The target is a DUF1488 family protein from Notoacmeibacter: MTVAGQADELLLTETSEGFIFRMEEGGHRMMVTIAWDALITLGAPMDPDRQRQFVRRRIPAFKMIARAPEFKNDRLRGRLRLSRRHMIALADSYD

The starting binder is a nanobody of 113 residues: QVQLQESGGGLVQPGGSLRLSCAASGTIFSTNWVGWYRQAPGKERELVASINPSNFARYAESVEGRFTISRDNVKNTLYLQMNSLKPEDTAMYYCRDWTTKSWGQGTQVTVSS

The site spans the target's strand residues Glu14 and Thr15, loop residues Ser16, Met46 and Asp47, and helical residues Trp36, Asp37, Ile40, Pro48 and Gln51. The nanobody meets it with its three binding loops, CDR1 to CDR3, and framework residues Tyr37 and Leu47. Numbering is sequential along each chain and follows no antibody scheme. Every structure and change in binding here is computed, not measured.

## Step 1: Val34 and Tyr59

What happens when the binder changes valine 34 to leucine in CDR1 and tyrosine 59 to aspartate in CDR2? The predicted effect is positive. Neither side chain at 34 keeps a steady target contact, and both at 59 only graze the target's Met46, so their contacts offer little explanation. Elsewhere, the binder's Trp98 now packs against the target's Asp47. Both edits carry forward.

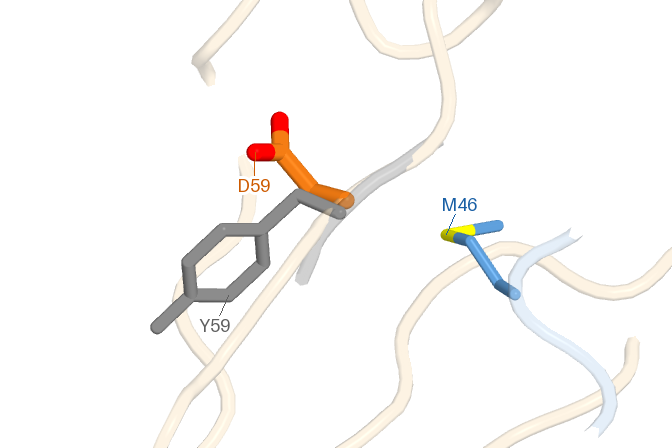
Tyrosine 59 to aspartate near the target's Met46, with the old side chain gray, the new one orange and the target blue. These views use one predicted model apiece and draw its polar contacts as dashes; the text follows the consensus of the predictions, so the two can differ.

## Step 2: Trp33 and Ser54

How does the binder fare with tryptophan 33 to leucine in CDR1 and serine 54 to tyrosine in CDR2? Computed binding goes down sharply. Trp33 lies against the target's Glu14, Trp36, Pro48 and Gln51, while Ser54 hydrogen-bonds to the backbone of its Ser16. The variant cannot be placed reliably, and either edit could be responsible.

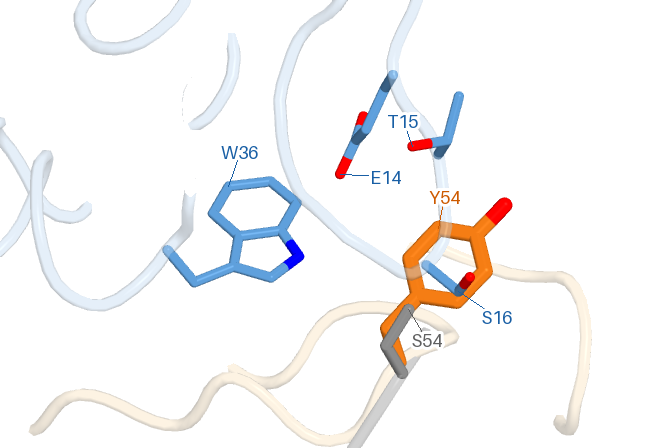
Serine 54 to tyrosine beside the target's Glu14, Thr15, Ser16 and Trp36.

## Step 3: Arg58

What does arginine 58 to methionine do in CDR2? Predicted binding stays about level. Both side chains pack against the target's Ile40 and Met46. Arginine's hydrogen bonds to the backbone of the target's Ala44 and Pro45 disappear, while the binder's Ser50 gains packing and a backbone hydrogen bond with Met46. These changes may offset each other, and the best design so far keeps arginine.

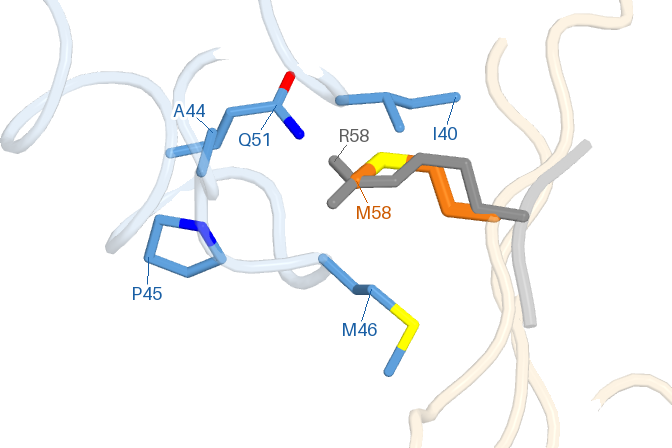
Arginine 58 to methionine among the target's Ile40, Ala44, Pro45, Met46 and Gln51.

## Step 4: Trp33

And tryptophan 33 to serine, alone in CDR1? This variant is predicted to bind far worse, and its position on the target is uncertain. Tryptophan's broad double ring reaches from the target's Glu14 to its Gln51, a surface that little serine presumably cannot cover. Trp33 stays.

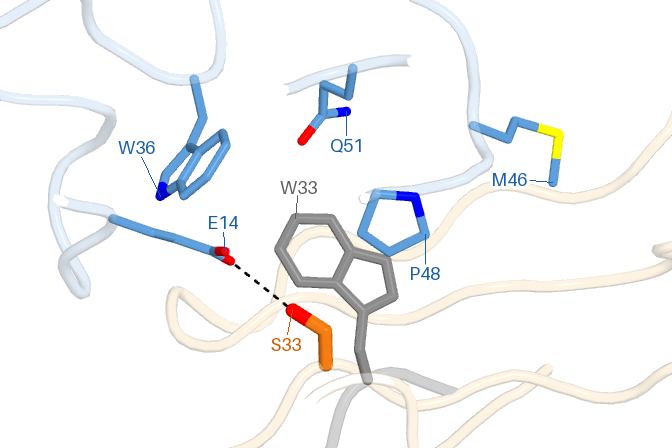
Tryptophan 33 to serine facing the target's Glu14, Trp36, Pro48 and Gln51.

## Step 5: Trp33 and Arg58

What follows from tryptophan 33 to phenylalanine together with arginine 58 to phenylalanine? The predicted effect is strongly negative. The first edit shrinks the CDR1 ring resting on the target's Trp36 and Pro48, and the second removes the CDR2 group that bonds to its backbone. No dependable arrangement emerges, and this step cannot separate the two edits.

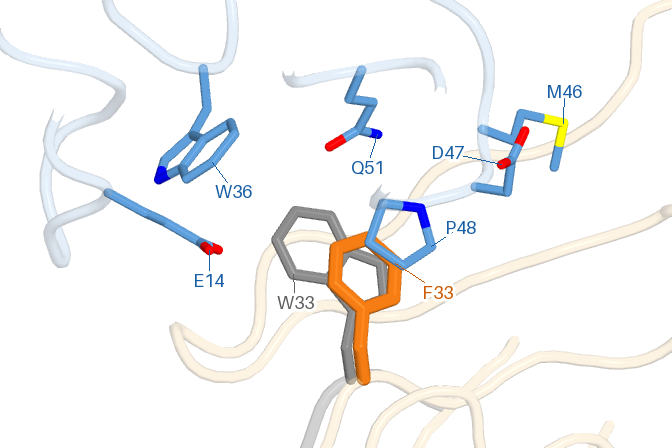
Tryptophan 33 to phenylalanine near the target's Glu14, Trp36, Pro48 and Gln51.

## Step 6: Trp98

In CDR3, what comes of tryptophan 98 to threonine? Computed binding goes down steeply. Trp98 packs against the target's Asp47 and Pro48, and flat aromatic rings often sit well on proline. Threonine probably offers too little surface, though the variant's placement is too doubtful to show this. The edit is dropped.

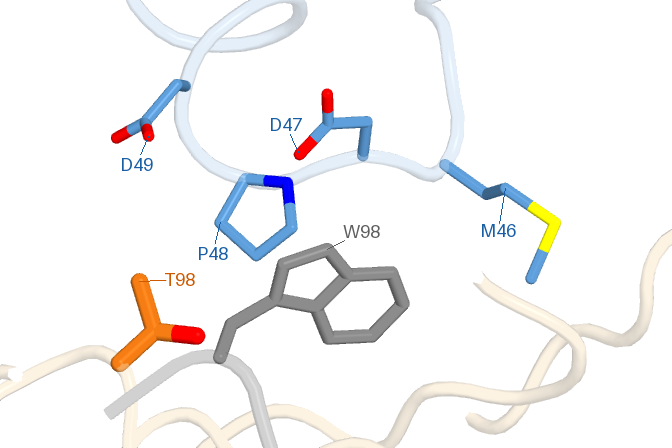
Tryptophan 98 to threonine beside the target's Met46, Asp47, Pro48 and Asp49.

## Step 7: Arg58 and Thr99

What about arginine 58 to phenylalanine in CDR2 with threonine 99 to asparagine in CDR3? The design is predicted to bind better, and both edits join the best design so far. Phe58 gives up arginine's backbone bonds but keeps the target's Ile40 and Met46, nonpolar partners suited to a ring, and adds its Gln51. The binder's Trp33 and Ser50 gain hydrogen bonds to the Met46 backbone, and Ser50 also packs on that residue.

Position 99 makes no steady contact before or after, but an indirect contribution remains possible. Since Phe58 is tolerated here, the loss in step 5 probably comes from replacing Trp33.

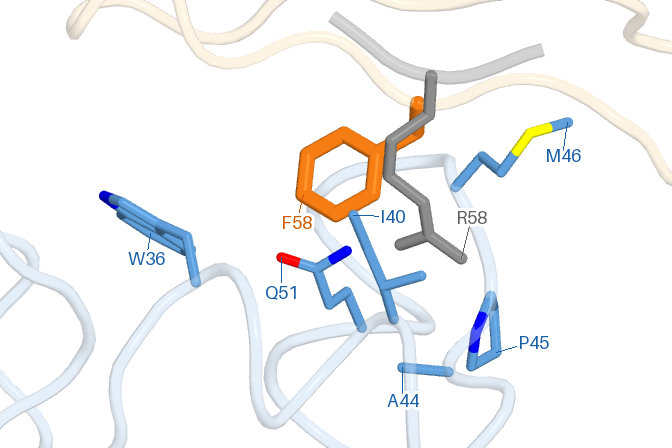
Arginine 58 to phenylalanine among the target's Trp36, Ile40, Met46 and Gln51.

## Step 8: Asn52 and Phe58

Within CDR2, how do asparagine 52 to serine and phenylalanine 58 to valine play out? Predicted binding is much worse, with no trustworthy placement. Asn52 only brushes the target's Trp36, whereas Phe58 spans its Ile40, Met46 and Gln51. Short, branched valine may not reach across, although serine could contribute to the loss.

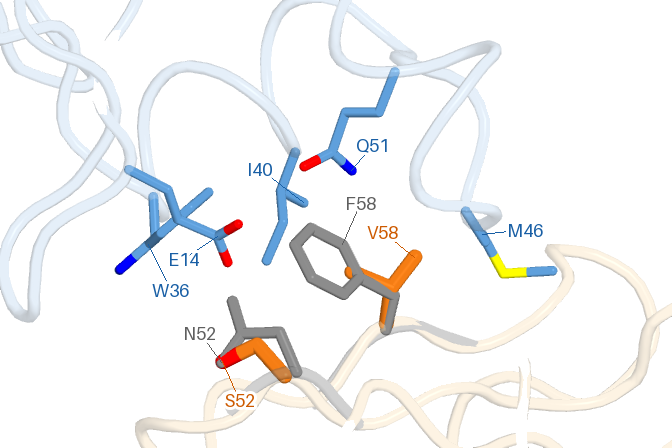
Phenylalanine 58 to valine and asparagine 52 to serine, laid onto the earlier pose near the target's Trp36, Ile40 and Met46.

## Step 9: Ser50

What is the effect of serine 50 to phenylalanine in CDR2? Computed binding goes down a long way. Ser50 sits against the target's Met46 and hydrogen-bonds to its backbone. Phenylalanine has no hydroxyl for that bond and may crowd the spot, though the variant's own contacts are uncertain. Ser50 remains.

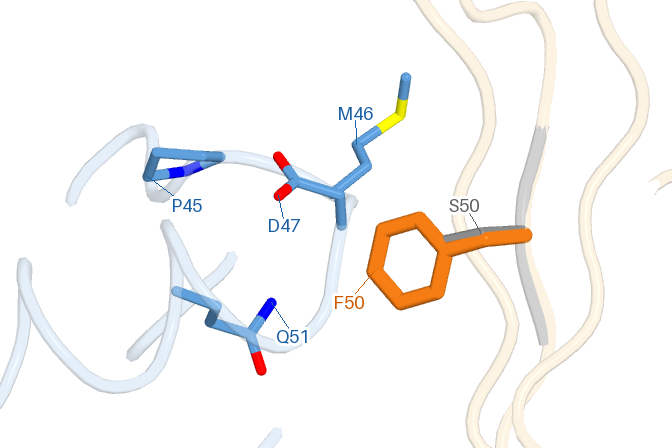
Serine 50 to phenylalanine, laid onto the earlier pose beside the target's Pro45, Met46, Asp47 and Gln51.

## Step 10: Ser54 and Phe56

Where do serine 54 to glycine and phenylalanine 56 to glycine leave the binder? It is predicted to bind far worse and finds no convincing position. Ser54 rests on the target's Ser16, and Phe56 on its Trp36 and Ile40. Glycines remove both side chains and may loosen CDR2, so the cause could be lost packing, added flexibility or both.

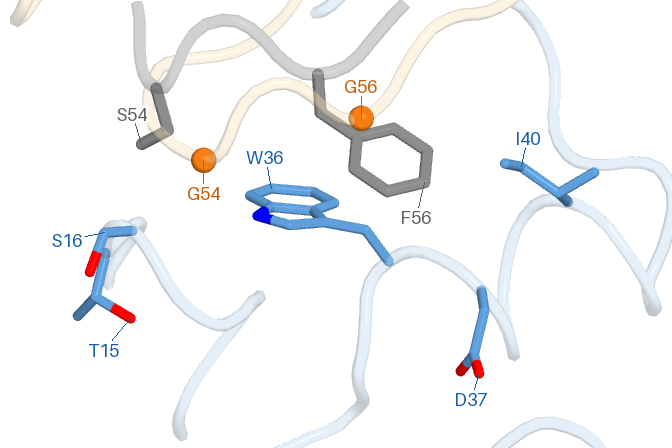
Serine 54 and phenylalanine 56 to glycine near the target's Ser16, Trp36, Asp37 and Ile40.

## Step 11: Phe56

How does phenylalanine 56 to glutamine do on its own? The predicted effect is negative and large. Glutamine still touches the target's Trp36 but loses Ile40, and the binder's Trp33 loses its hydrogen bond to the target's Met46 backbone. A flexible polar side chain seems a poor substitute for a ring on this hydrophobic stretch of helix. Phe56 stays.

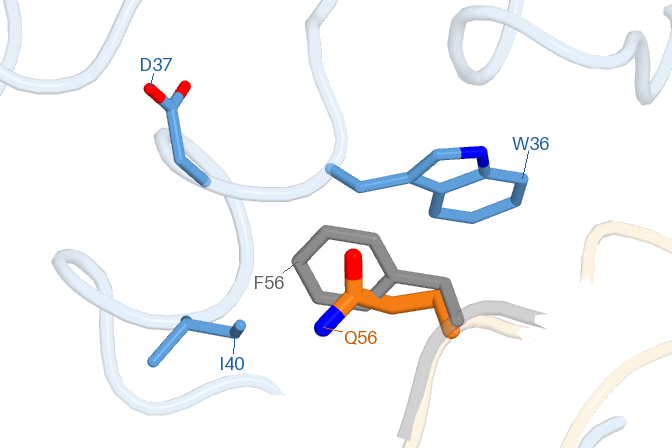
Phenylalanine 56 to glutamine against the target's Trp36, Asp37 and Ile40.

## Step 12: Phe58

What does phenylalanine 58 to leucine bring? A large drop in computed binding follows, and the complex becomes uncertain. Leucine is hydrophobic too, but it may not span the target's Ile40, Met46 and Gln51 as the ring does. Because the longer arginine and methionine are tolerated in earlier designs, reach and shape probably matter more than hydrophobicity alone.

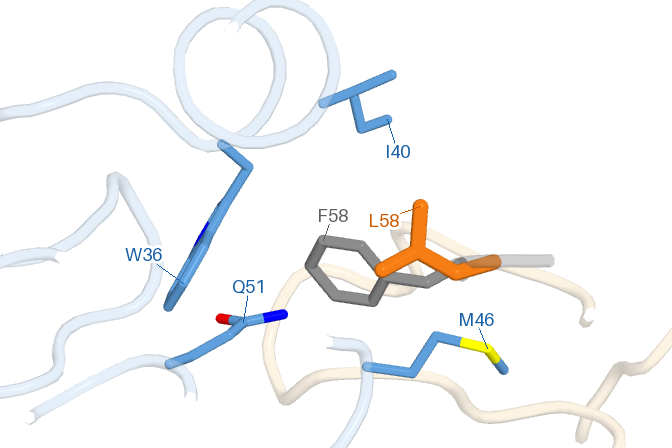
Phenylalanine 58 to leucine among the target's Trp36, Ile40, Met46 and Gln51.

## Step 13: Asn52 and Pro53

What if CDR2 takes asparagine 52 to arginine and proline 53 to isoleucine? The variant is predicted to bind much worse and cannot be positioned with confidence. The original residues only skim the target's Trp36 and Glu14, respectively, so lost contacts explain little. Arginine's bulk or the loss of proline's rigidity might disturb the loop.

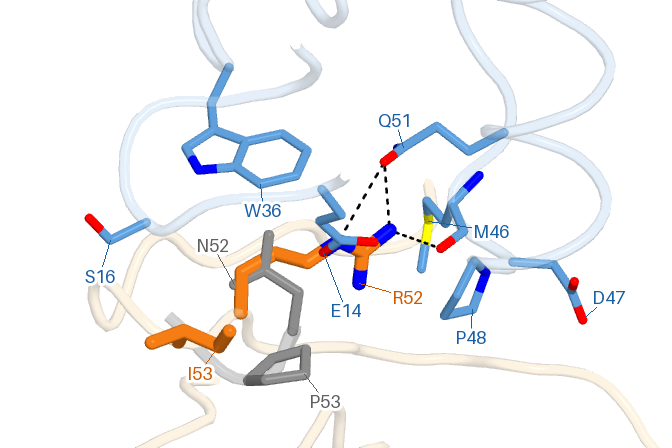
Asparagine 52 to arginine and proline 53 to isoleucine near the target's Glu14, Ser16 and Trp36.

## Step 14: Asp59

What happens with aspartate 59 to phenylalanine in CDR2? Computed binding goes up, and Phe59 enters the best design so far. Both side chains merely graze the target's Met46, and the binder actually loses Trp33's backbone bond and Ser50's packing with that residue. The contacts do not explain the gain.

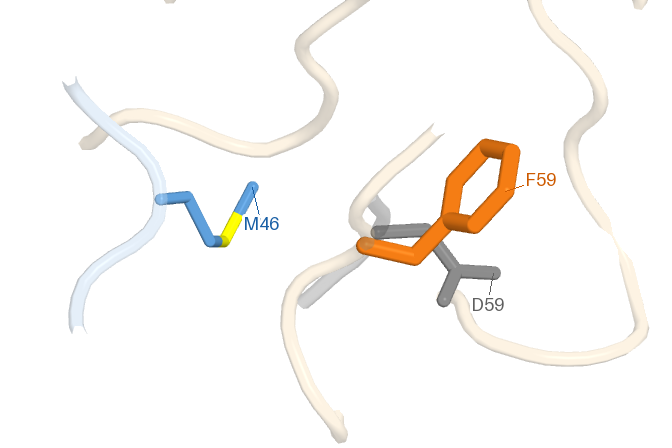
Aspartate 59 to phenylalanine near the target's Met46.

## Step 15: Phe56 and Phe58

How do phenylalanine 56 to histidine and phenylalanine 58 to isoleucine fare together? The predicted effect is heavily negative, leaving the placement in doubt. The two CDR2 rings share the target's Ile40, with Phe56 also covering its Trp36 and Asp37. Histidine is more polar and isoleucine shorter, so either could weaken this patch.

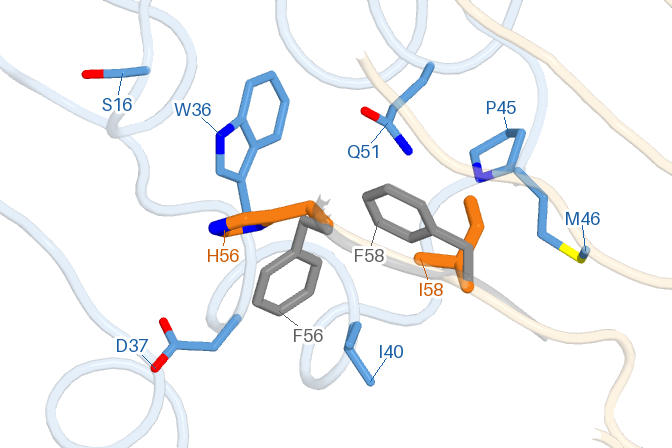
Phenylalanine 58 to isoleucine and phenylalanine 56 to histidine, laid onto the earlier pose near the target's Trp36, Ile40 and Met46.

## Step 16: Ser50 and Ser54

What comes of serine 50 to glutamine with serine 54 to arginine? Predicted binding falls sharply, and no reliable complex appears. Ser50 bonds to the target's Met46 backbone and Ser54 touches its Ser16. Longer side chains may not fit these close approaches in CDR2, but neither edit is tested alone.

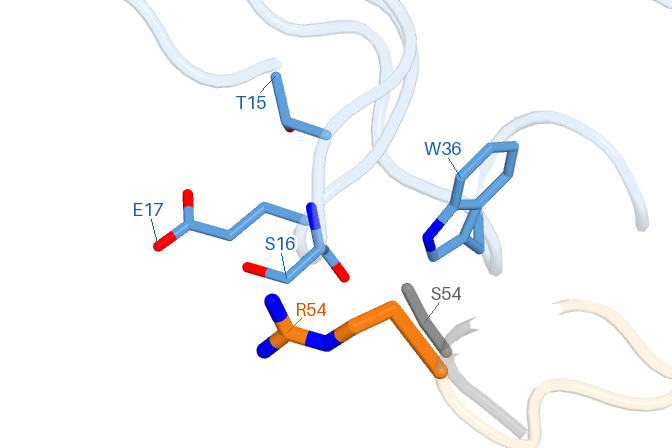
Serine 54 to arginine, laid onto the earlier pose beside the target's Thr15, Ser16, Glu17 and Trp36.

## Step 17: Phe58 and Phe59

And phenylalanine 58 to leucine with phenylalanine 59 to leucine? The binder is predicted to do far worse, with its placement unresolved. Phe58 lies on the target's Ile40, Met46 and Gln51, while Phe59 hardly meets it. Leu58 alone causes a large loss in step 12, so it may well suffice here.

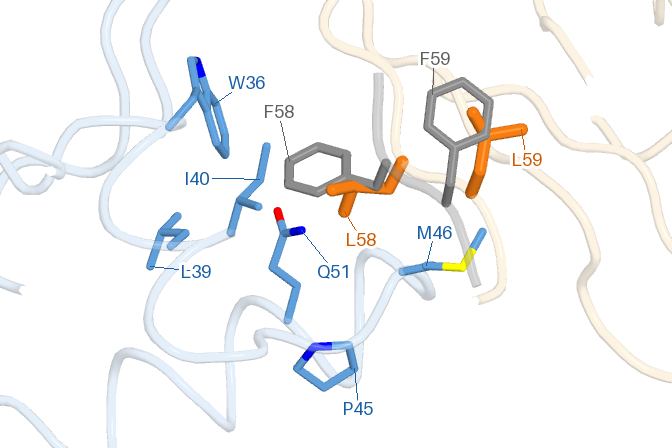
Phenylalanines 58 and 59 to leucine near the target's Ile40, Met46 and Gln51.

## Step 18: Phe58 and Phe59

What results from phenylalanine 58 to tyrosine with phenylalanine 59 to asparagine? Computed binding goes down greatly. Tyr58 keeps the target's Ile40 and Met46 and hydrogen-bonds to its Gln51 instead of packing on it. Asn59 still only grazes Met46, and the binder's Ser54 gains a bond to the target's Ser16 backbone. These contacts do not account for the loss, which could come from either edit.

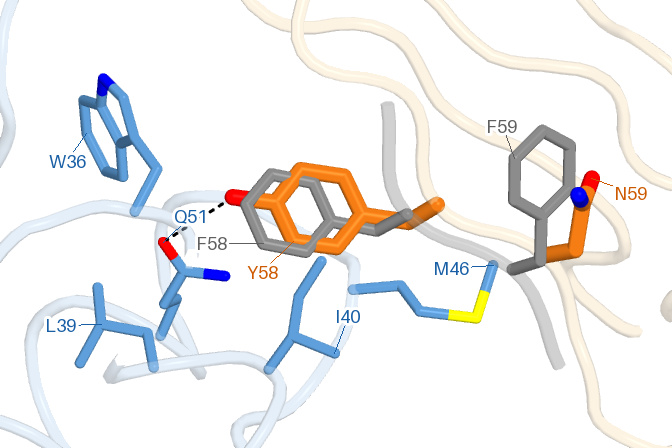
Phenylalanine 58 to tyrosine and phenylalanine 59 to asparagine near the target's Ile40, Met46 and Gln51.

## What this target wants

The best design overall comes from step 14: QVQLQESGGGLVQPGGSLRLSCAASGTIFSTNWLGWYRQAPGKERELVASINPSNFAFFAESVEGRFTISRDNVKNTLYLQMNSLKPEDTAMYYCRDWNTKSWGQGTQVTVSS

It carries valine 34 to leucine, arginine 58 to phenylalanine, tyrosine 59 to phenylalanine and threonine 99 to asparagine. It is predicted to bind far better than the start, with moderate confidence in the modelled interface.

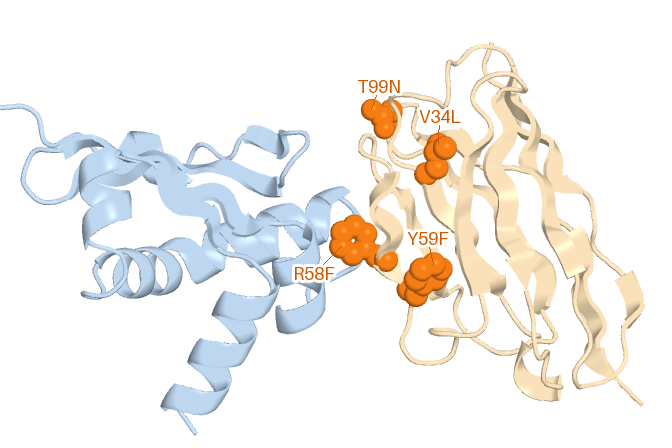
The final complex, with the target pale blue, the binder pale orange and side chains that differ from the start as orange spheres.

The predictions favor a largely aromatic binder face. Trp33 covers the target's Glu14, Pro48 and Gln51, and Trp98 its Asp47 and Pro48. Phe56 lies on the target's Trp36, Asp37 and Ile40, and Phe58 on its Ile40, Met46 and Gln51. Framework Leu47, never varied, also meets the target's Met46 and Asp47.

Between the rings, the predictions favor a small hydrogen-bonding serine at binder position 50, facing the target's Met46 backbone. The case for keeping Asn52, Pro53 and Ser54 rests only on paired edits. Phenylalanine is preferred to aspartate at 59, for reasons the contacts leave open. The predictions argue against shrinking either tryptophan, making position 56 polar, putting a short branched side chain at 58, or adding bulk at 50.